Biochemist: The target is a four helix bundle protein from Anaerolineales: MDKKAFQNRTKQLALRIIKLAEALPPGRTGDIIGRQIVRSATSVGANYRAACRAKSPADFLNKLKIVEEEADETLYWLELIVEAELLSETRLSEIISETNEIVAMTVAAIKTQKRKQK

The starting minibinder is: MNLSKKEREKLKKRYKARFLKLFERLYKKYPEDREIFSAIKSYFQKAVKAGDLEMMLDVVDILKSILEAYEEDE

A model of the two together, with the target as the first chain:
Amino acid sequence: MDKKAFQNRTKQLALRIIKLAEALPPGRTGDIIGRQIVRSATSVGANYRAACRAKSPADFLNKLKIVEEEADETLYWLELIVEAELLSETRLSEIISETNEIVAMTVAAIKTQKRKQK
Amino acid sequence: MNLSKKEREKLKKRYKARFLKLFERLYKKYPEDREIFSAIKSYFQKAVKAGDLEMMLDVVDILKSILEAYEEDE
Repeated sequence: MDKKAFQNRTKQLALRIIKLAEALPPGRTGDIIGRQIVRSATSVGANYRAACRAKSPADFLNKLKIVEEEADETLYWLELIVEAELLSETRLSEIISETNEIVAMTVAAIKTQKRKQK
Repeated sequence: MNLSKKEREKLKKRYKARFLKLFERLYKKYPEDREIFSAIKSYFQKAVKAGDLEMMLDVVDILKSILEAYEEDE
């Protein structure tokens, strides 16, 4: 996996999510979900950046596991936004697809790293 | 929480100060990611304009978590 390109993808995901959070309907539900998804999406990028600077193979694997957890949580919030009808599925389809790809690529990187440590 | 207007203003000032400290450290130390920090600042300013202390604190915690990830065991 090209680390610099993936780091940029996770950064762009966070920027898109912040903009999405600002578009959520005003009110308690939109505000709660908005802060949760902004937290999880920015954590994806921050922890992948940290993974790229890992001090050991074990540290790299641990950071990737955090990236996977936060990316999966981001996907959960996106799905909840659609199911709760806070924003339309059409508006979110591309960012849901990108988030799924980030999860899948992270899972693949974890599997590759685990094989290297055998 | 049932806070007086005076207590709310004190918390608002405190959260703004905490945000600024974290933001300035991140902005100065990690210039490659200034776009992200600026977007989070815009989101924080929305919370300030709304007077939403809970959201302000949550955004402070977002910056704190980013800083911890950037500086943790590198």

Structural biologist: All structures and binding outcomes here are computed predictions, not measurements.

Biochemist: What happens with glutamate in place of the binder's Tyr43 and proline in place of Ala69?

Structural biologist: Predicted affinity falls sharply. Tyr43 lies against target Ala21, Glu22 and Val38, and Ala69 against target Ala46, but the mutant cannot be placed reliably. Losing the ring or putting proline in a helix could each be responsible. The starting design remains our baseline.

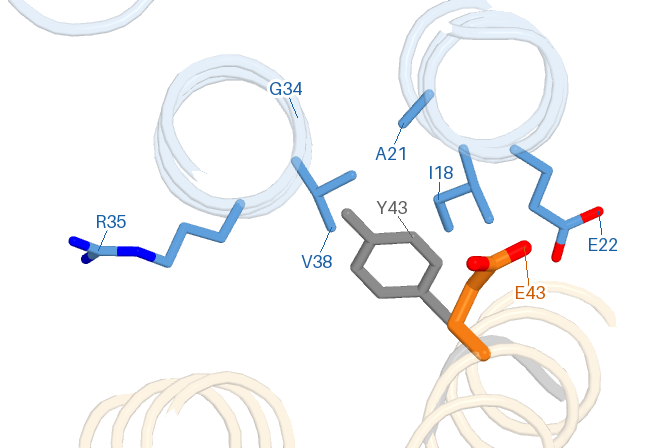
Glutamate in place of Tyr43, overlaid on the earlier pose near target Ala21, Glu22 and Val38, with the old side chain gray, the new orange and target residues blue. The close-ups each come from a single predicted structure, whose polar contacts are dashed; the discussion ignores those that don't recur across predictions.

Biochemist: And leucine in place of Ile66?

Structural biologist: It is far less likely to bind, by the model. The binder adopts another pose, taking this third-helix position from target Ala46 to Ala108, Lys111 and Thr112. Isoleucine's shape may help seat the helix, and it stays.

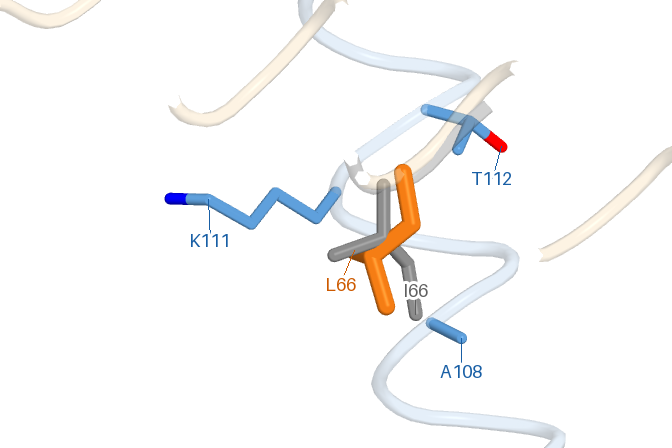
Leucine in place of Ile66 near target Ala108, Lys111 and Thr112, with the old binder overlaid on the new pose.

Biochemist: What about tryptophan in place of Glu74?

Structural biologist: Predicted affinity is essentially unchanged. The terminal glutamate only grazes target Lys55, while tryptophan reaches Ala50, Asp59 and Lys63. The added contact brings no evident benefit, so the baseline stands.

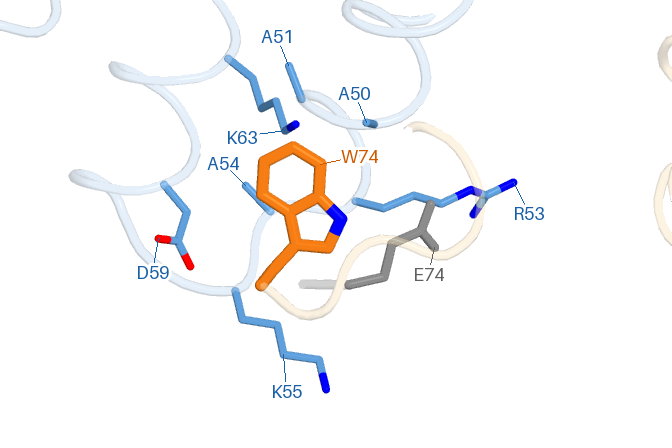
Tryptophan in place of Glu74, with target Ala50, Lys55, Asp59 and Lys63.

Biochemist: And leucine in place of Ile36?

Structural biologist: Predicted affinity rises, and Leu36 enters the baseline. In the binder's second helix, isoleucine touches target Lys11 and Leu15, whereas leucine keeps only Leu15. The contacts don't explain the gain, though leucine's greater preference for helices might.

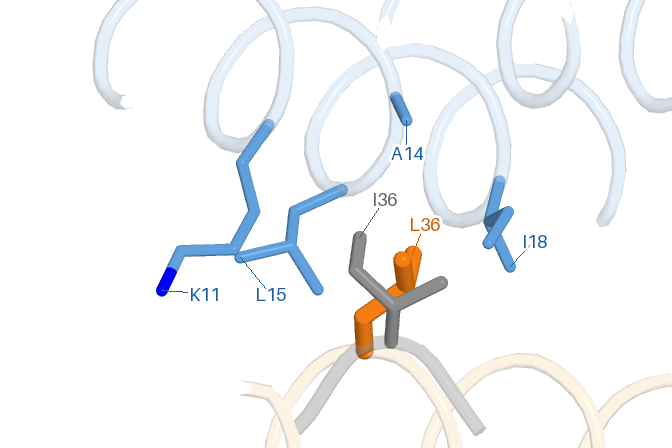
Leucine in place of Ile36, with target Lys11 and Leu15.

Biochemist: How does proline in place of Glu35 fare?

Structural biologist: The model rates it less likely to bind. Glutamate rests against target Leu15, which proline hardly reaches, and binder Asp73 loses its packing against target Arg53. Proline may also disturb the second helix.

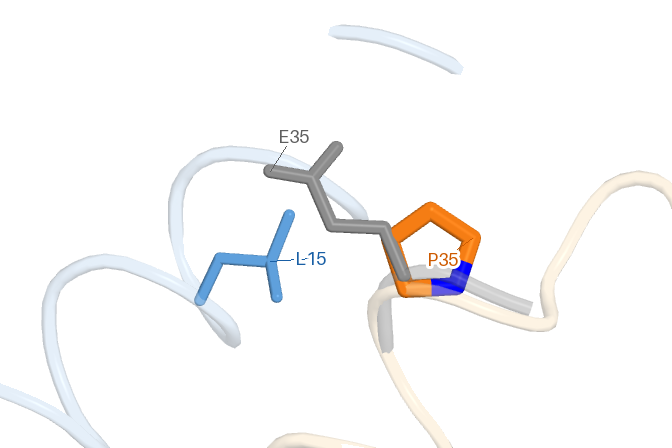
Proline in place of Glu35, beside target Leu15.

Biochemist: What about tryptophan in place of Tyr70?

Structural biologist: Predicted affinity falls. Both rings meet target Ala46 and Arg49, and tryptophan adds a hydrogen bond to the Ala46 backbone. But binder Glu32 loses its salt bridge to target Arg49, and binder Tyr43 and Ala69 lose contacts too, suggesting that the larger ring displaces its surroundings.

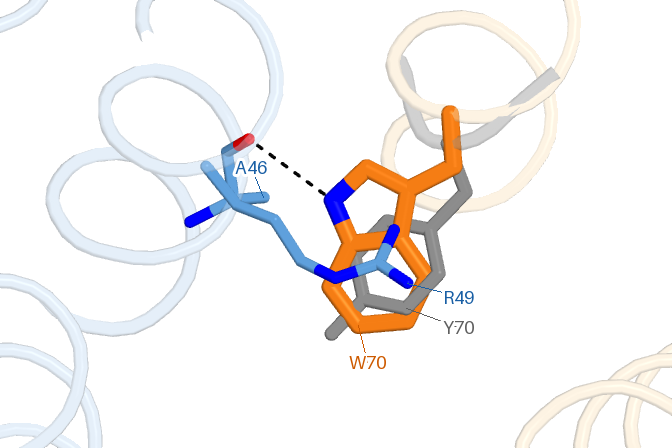
Tryptophan in place of Tyr70, with target Ala46 and Arg49.

Biochemist: And that same mutation with glutamine in place of Glu32?

Structural biologist: Again predicted affinity falls below the baseline. In the binder's loop, glutamine keeps the backbone hydrogen bond to target Lys11 but, being neutral, cannot form the salt bridge to Arg49. Tryptophan sits much as before. Neither is kept.

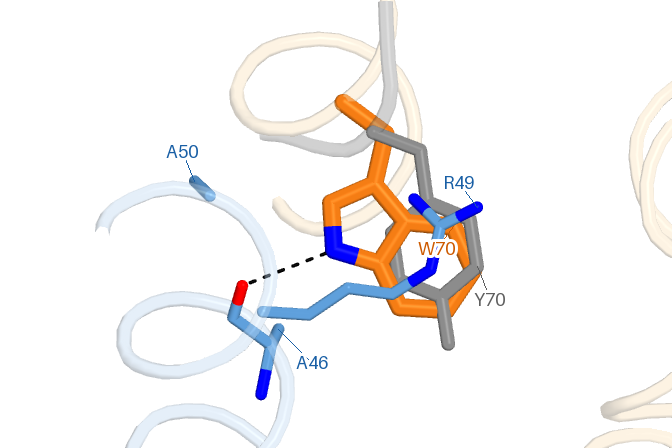
Tryptophan in place of Tyr70, with target Ala46, Arg49 and Ala50.

Biochemist: What of valine in place of Leu36 with glutamate in place of Ala39?

Structural biologist: That pair is much less likely to bind, by the model. Valine touches target Lys11 and Leu15. Ala39 sits against target Ile18, while glutamate also reaches Leu15 and Lys19 and approaches Glu22. Repulsion between the acids is plausible, but valine may contribute.

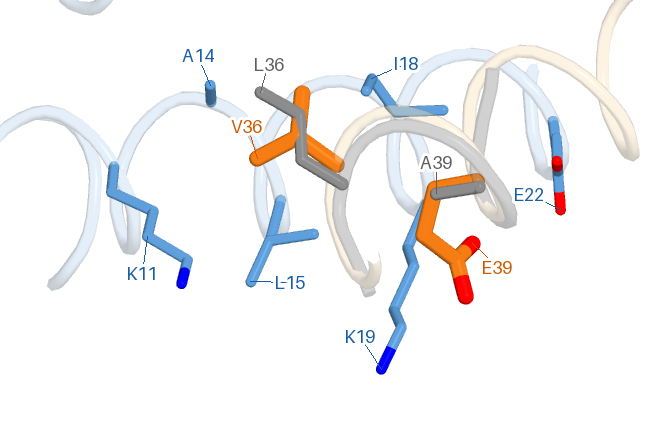
Glutamate in place of Ala39 and valine in place of Leu36, with target Leu15, Ile18 and Glu22.

Biochemist: And tyrosine in place of Leu36?

Structural biologist: Predicted affinity falls. The ring adds target Lys11 and Ala14 to the Leu15 contact, but binder Ala39 leaves target Ile18, and binder Glu32 and Ser42 lose hydrogen bonds. Tyrosine may be too bulky here.

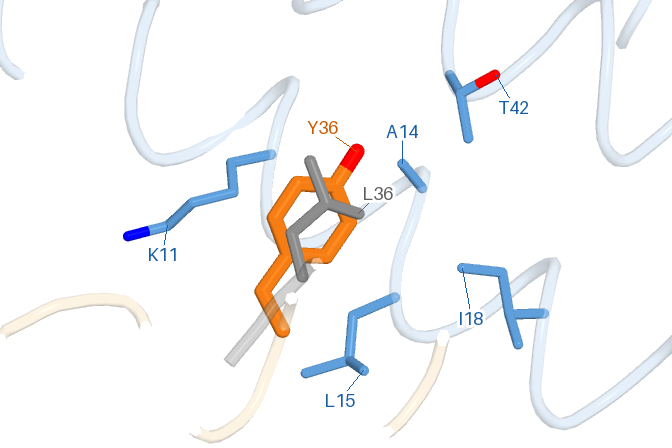
Tyrosine in place of Leu36, with target Lys11, Ala14 and Leu15.

Biochemist: The next step has tyrosine in place of Ile40 and glutamate in place of Asp73. What follows?

Structural biologist: A large fall in predicted affinity. Ile40 only skims target Ile18 and Thr42; tyrosine presses against both and Val38, hydrogen bonding to Thr42. Glu73 touches target Ala50 and Arg53 but lacks aspartate's salt bridge to Arg53. Binder Tyr43 also loses its hydrogen bonds to the target backbone, perhaps through crowding.

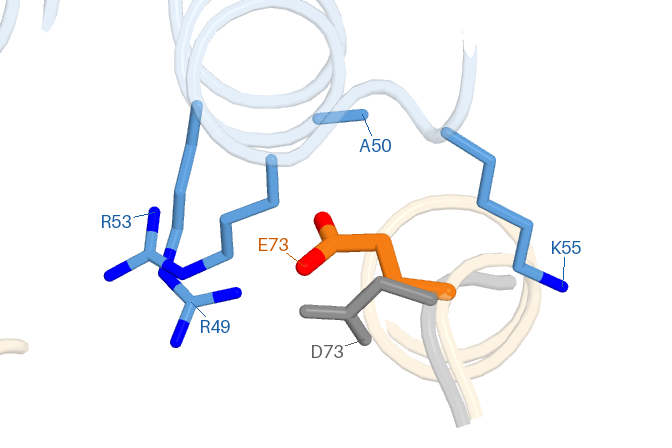
Glutamate in place of Asp73, with target Ala50 and Arg53.

Biochemist: What about leucine in place of both Tyr43 and Asp73?

Structural biologist: By the model, binding becomes far less likely. Leu43 contacts target Ile18, Glu22 and Val38 but loses tyrosine's hydrogen bonds to the backbone of Gly34 and Arg35. Leu73 gives up the salt bridge and scarcely reaches target Arg53. Either loss could matter.

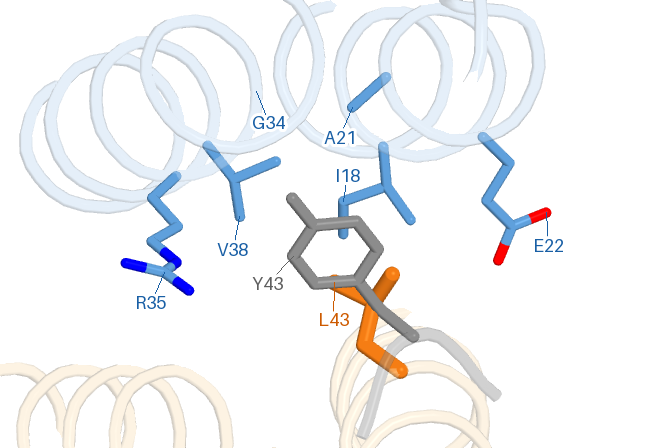
Leucine in place of Tyr43, with target Ile18, Glu22, Gly34, Arg35 and Val38.

Biochemist: And arginine in place of Asp33?

Structural biologist: Predicted affinity falls steeply, and no dependable pose emerges. This loop aspartate forms a salt bridge with target Lys11, with Arg49 nearby, so a positive side chain is probably repelled.

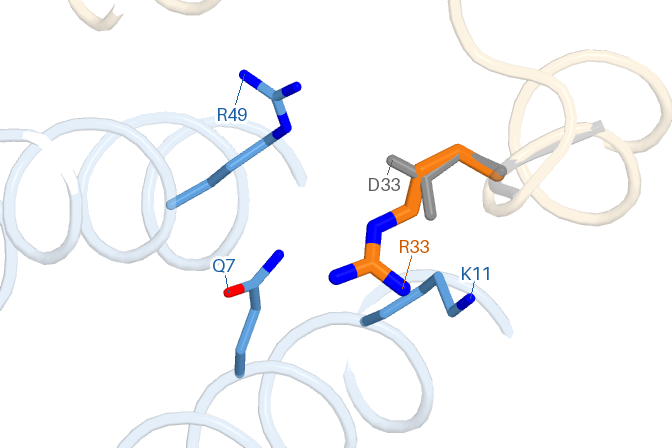
Arginine in place of Asp33, overlaid on the earlier pose near target Gln7, Lys11 and Arg49.

Biochemist: How about threonine in place of Tyr43 with glutamine in place of Asp58?

Structural biologist: The design is far less likely to bind, by the model. Threonine loses tyrosine's hydrogen bonds and only brushes target Ile18 and Glu22. Glutamine trades a salt bridge with target Arg35 for a hydrogen bond to its backbone. Their effects can't be separated.

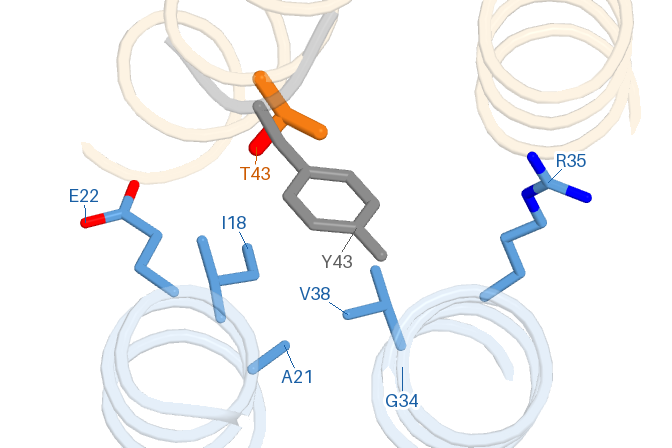
Threonine in place of Tyr43, with target Ile18, Glu22 and Arg35.

Biochemist: And isoleucine in place of Leu36 with alanine in place of Ile66?

Structural biologist: Predicted affinity falls a long way. The baseline residues meet target Leu15 and Ala46 respectively, but the mutant has no trustworthy placement. Since it differs from the starting design only by Ala66, losing Ile66 is the likely main cause.

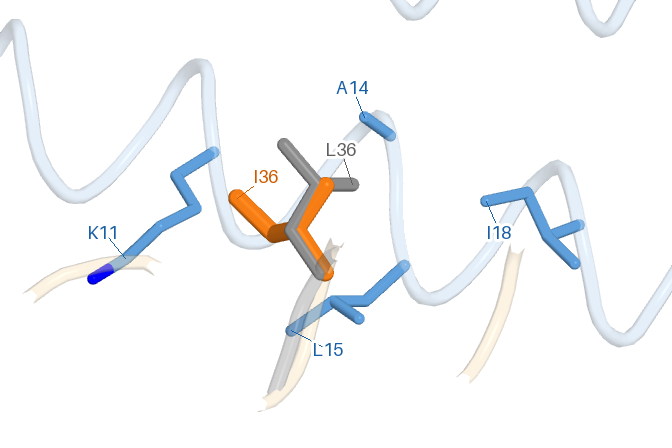
Isoleucine in place of Leu36, overlaid on the earlier pose near target Lys11 and Leu15.

Biochemist: What does isoleucine in place of Lys46 do?

Structural biologist: Predicted affinity holds about level. Isoleucine settles against target Glu22, which lysine only grazes, but binder Ser42 loses its hydrogen bond to that residue. These effects may cancel. The baseline still carries only the Leu36 mutation.

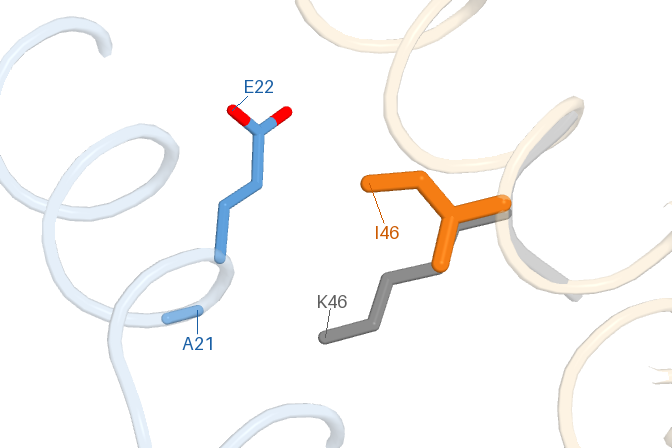
Isoleucine in place of Lys46, with target Ala21 and Glu22.

Biochemist: And aspartate in place of Glu35 with asparagine in place of Asp52?

Structural biologist: This design is more likely to bind, by the model, and becomes the baseline. Position 35 exchanges contact with target Leu15 for a salt bridge to Lys11. In the binder's loop, Asn52 hydrogen bonds to target Asp31, where two acids previously sat close. Both plausibly improve the charge match, though neither is tested alone.

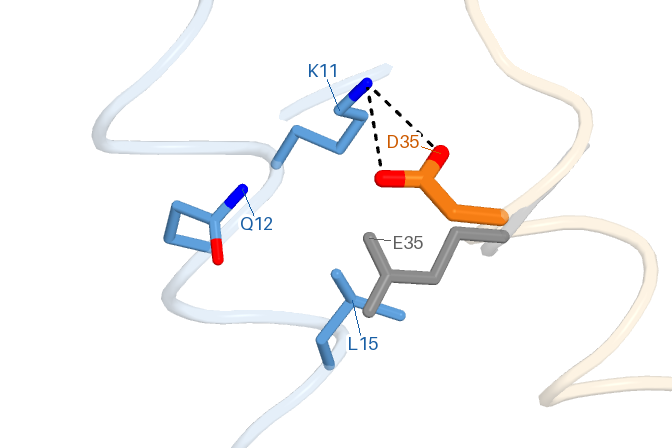
Aspartate in place of Glu35, with target Lys11, Gln12 and Leu15.

Biochemist: What about histidine in place of Leu36 with glutamate in place of Asp73?

Structural biologist: Predicted affinity falls sharply, so neither stays. Like tyrosine, histidine adds contact with target Ala14 while binder Ala39 loses target Ile18, again suggesting that a ring fits poorly. Glu73, like the aspartate in this baseline, makes little contact, but may share the blame.

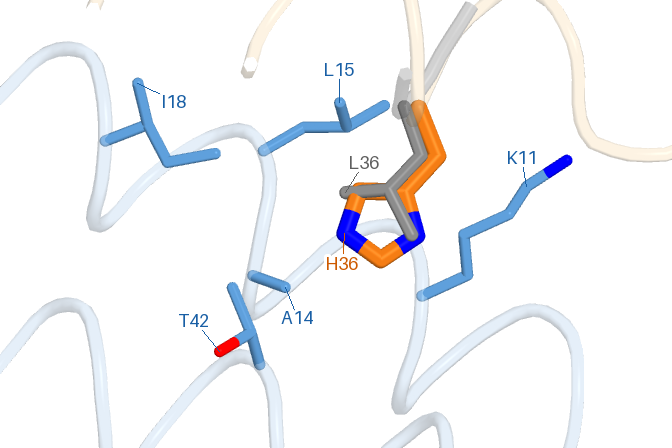
Histidine in place of Leu36, with target Lys11, Ala14, Leu15 and Ile18.

Biochemist: And isoleucine in place of Ala69 with alanine in place of Asp73?

Structural biologist: Predicted affinity rises, and both are kept. Isoleucine retains target Ala46 and extends to Asn47. Ala73 nestles against target Ala50 and Arg53, where aspartate only skimmed Arg53 and Lys55. Binder Ser42 and Tyr43 also regain hydrogen bonds. Together the mutations may seat the third helix more closely.

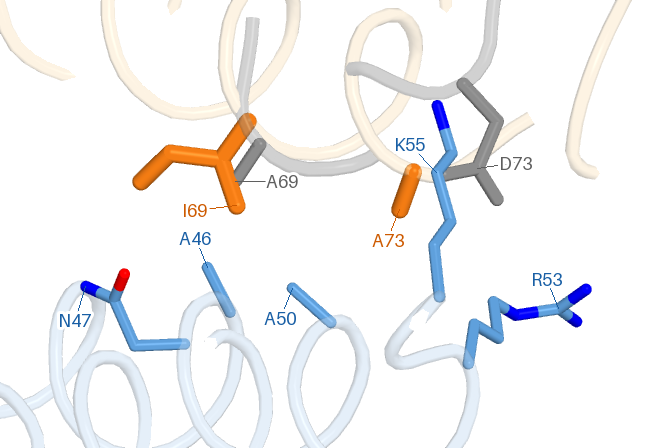
Alanine in place of Asp73 and isoleucine in place of Ala69, with target Ala46, Asn47, Ala50 and Arg53.

Biochemist: Which design comes out best overall?

Structural biologist: That one, carrying Asp35, Leu36, Asn52, Ile69 and Ala73. Its interface is confidently modelled, and its predicted affinity is far above the start's. Its sequence is: MNLSKKEREKLKKRYKARFLKLFERLYKKYPEDRDLFSAIKSYFQKAVKAGNLEMMLDVVDILKSILEIYEEAE

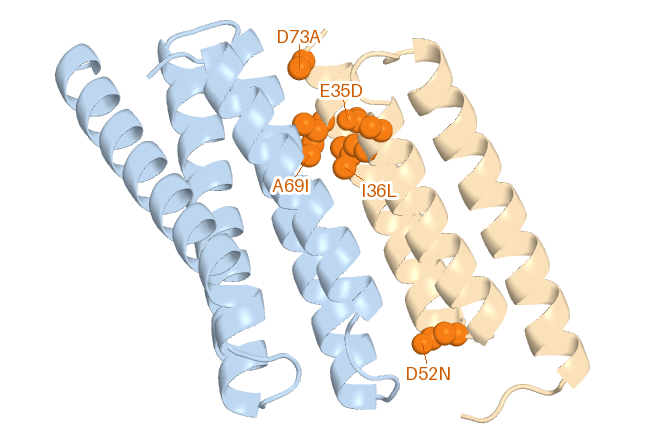
The whole final complex, with the target pale blue, the binder pale orange and side chains that differ from the start as orange spheres.

Biochemist: So what does this target want from a binder?

Structural biologist: The predictions favor acids at binder positions 32, 33 and 35, facing the target's Lys11 and Arg49 patch, and at 58, facing target Arg35. Position 52, beside target Asp31, appears better neutral and polar.

Along the second helix, they favor Leu36 against target Leu15, a small Ala39 against target Ile18, and Tyr43, which combines packing with hydrogen bonds to the target backbone. Along the third, they favor Ile69 and Tyr70 around target Ala46, Ala73 against target Ala50 and Arg53, and keeping Ile66, although the final contacts don't explain its importance. Preferences at 39, 43, 52, 58, 69 and 73 rest on paired mutations, as does the charge preference at 32 and 35, so these are less certain.

The predictions argue against a positive charge at 33, proline in the contact helices, rings at 36, tryptophan at 70, and probably an acid at 39. Extra bulk seems not to pay when it costs existing contacts elsewhere.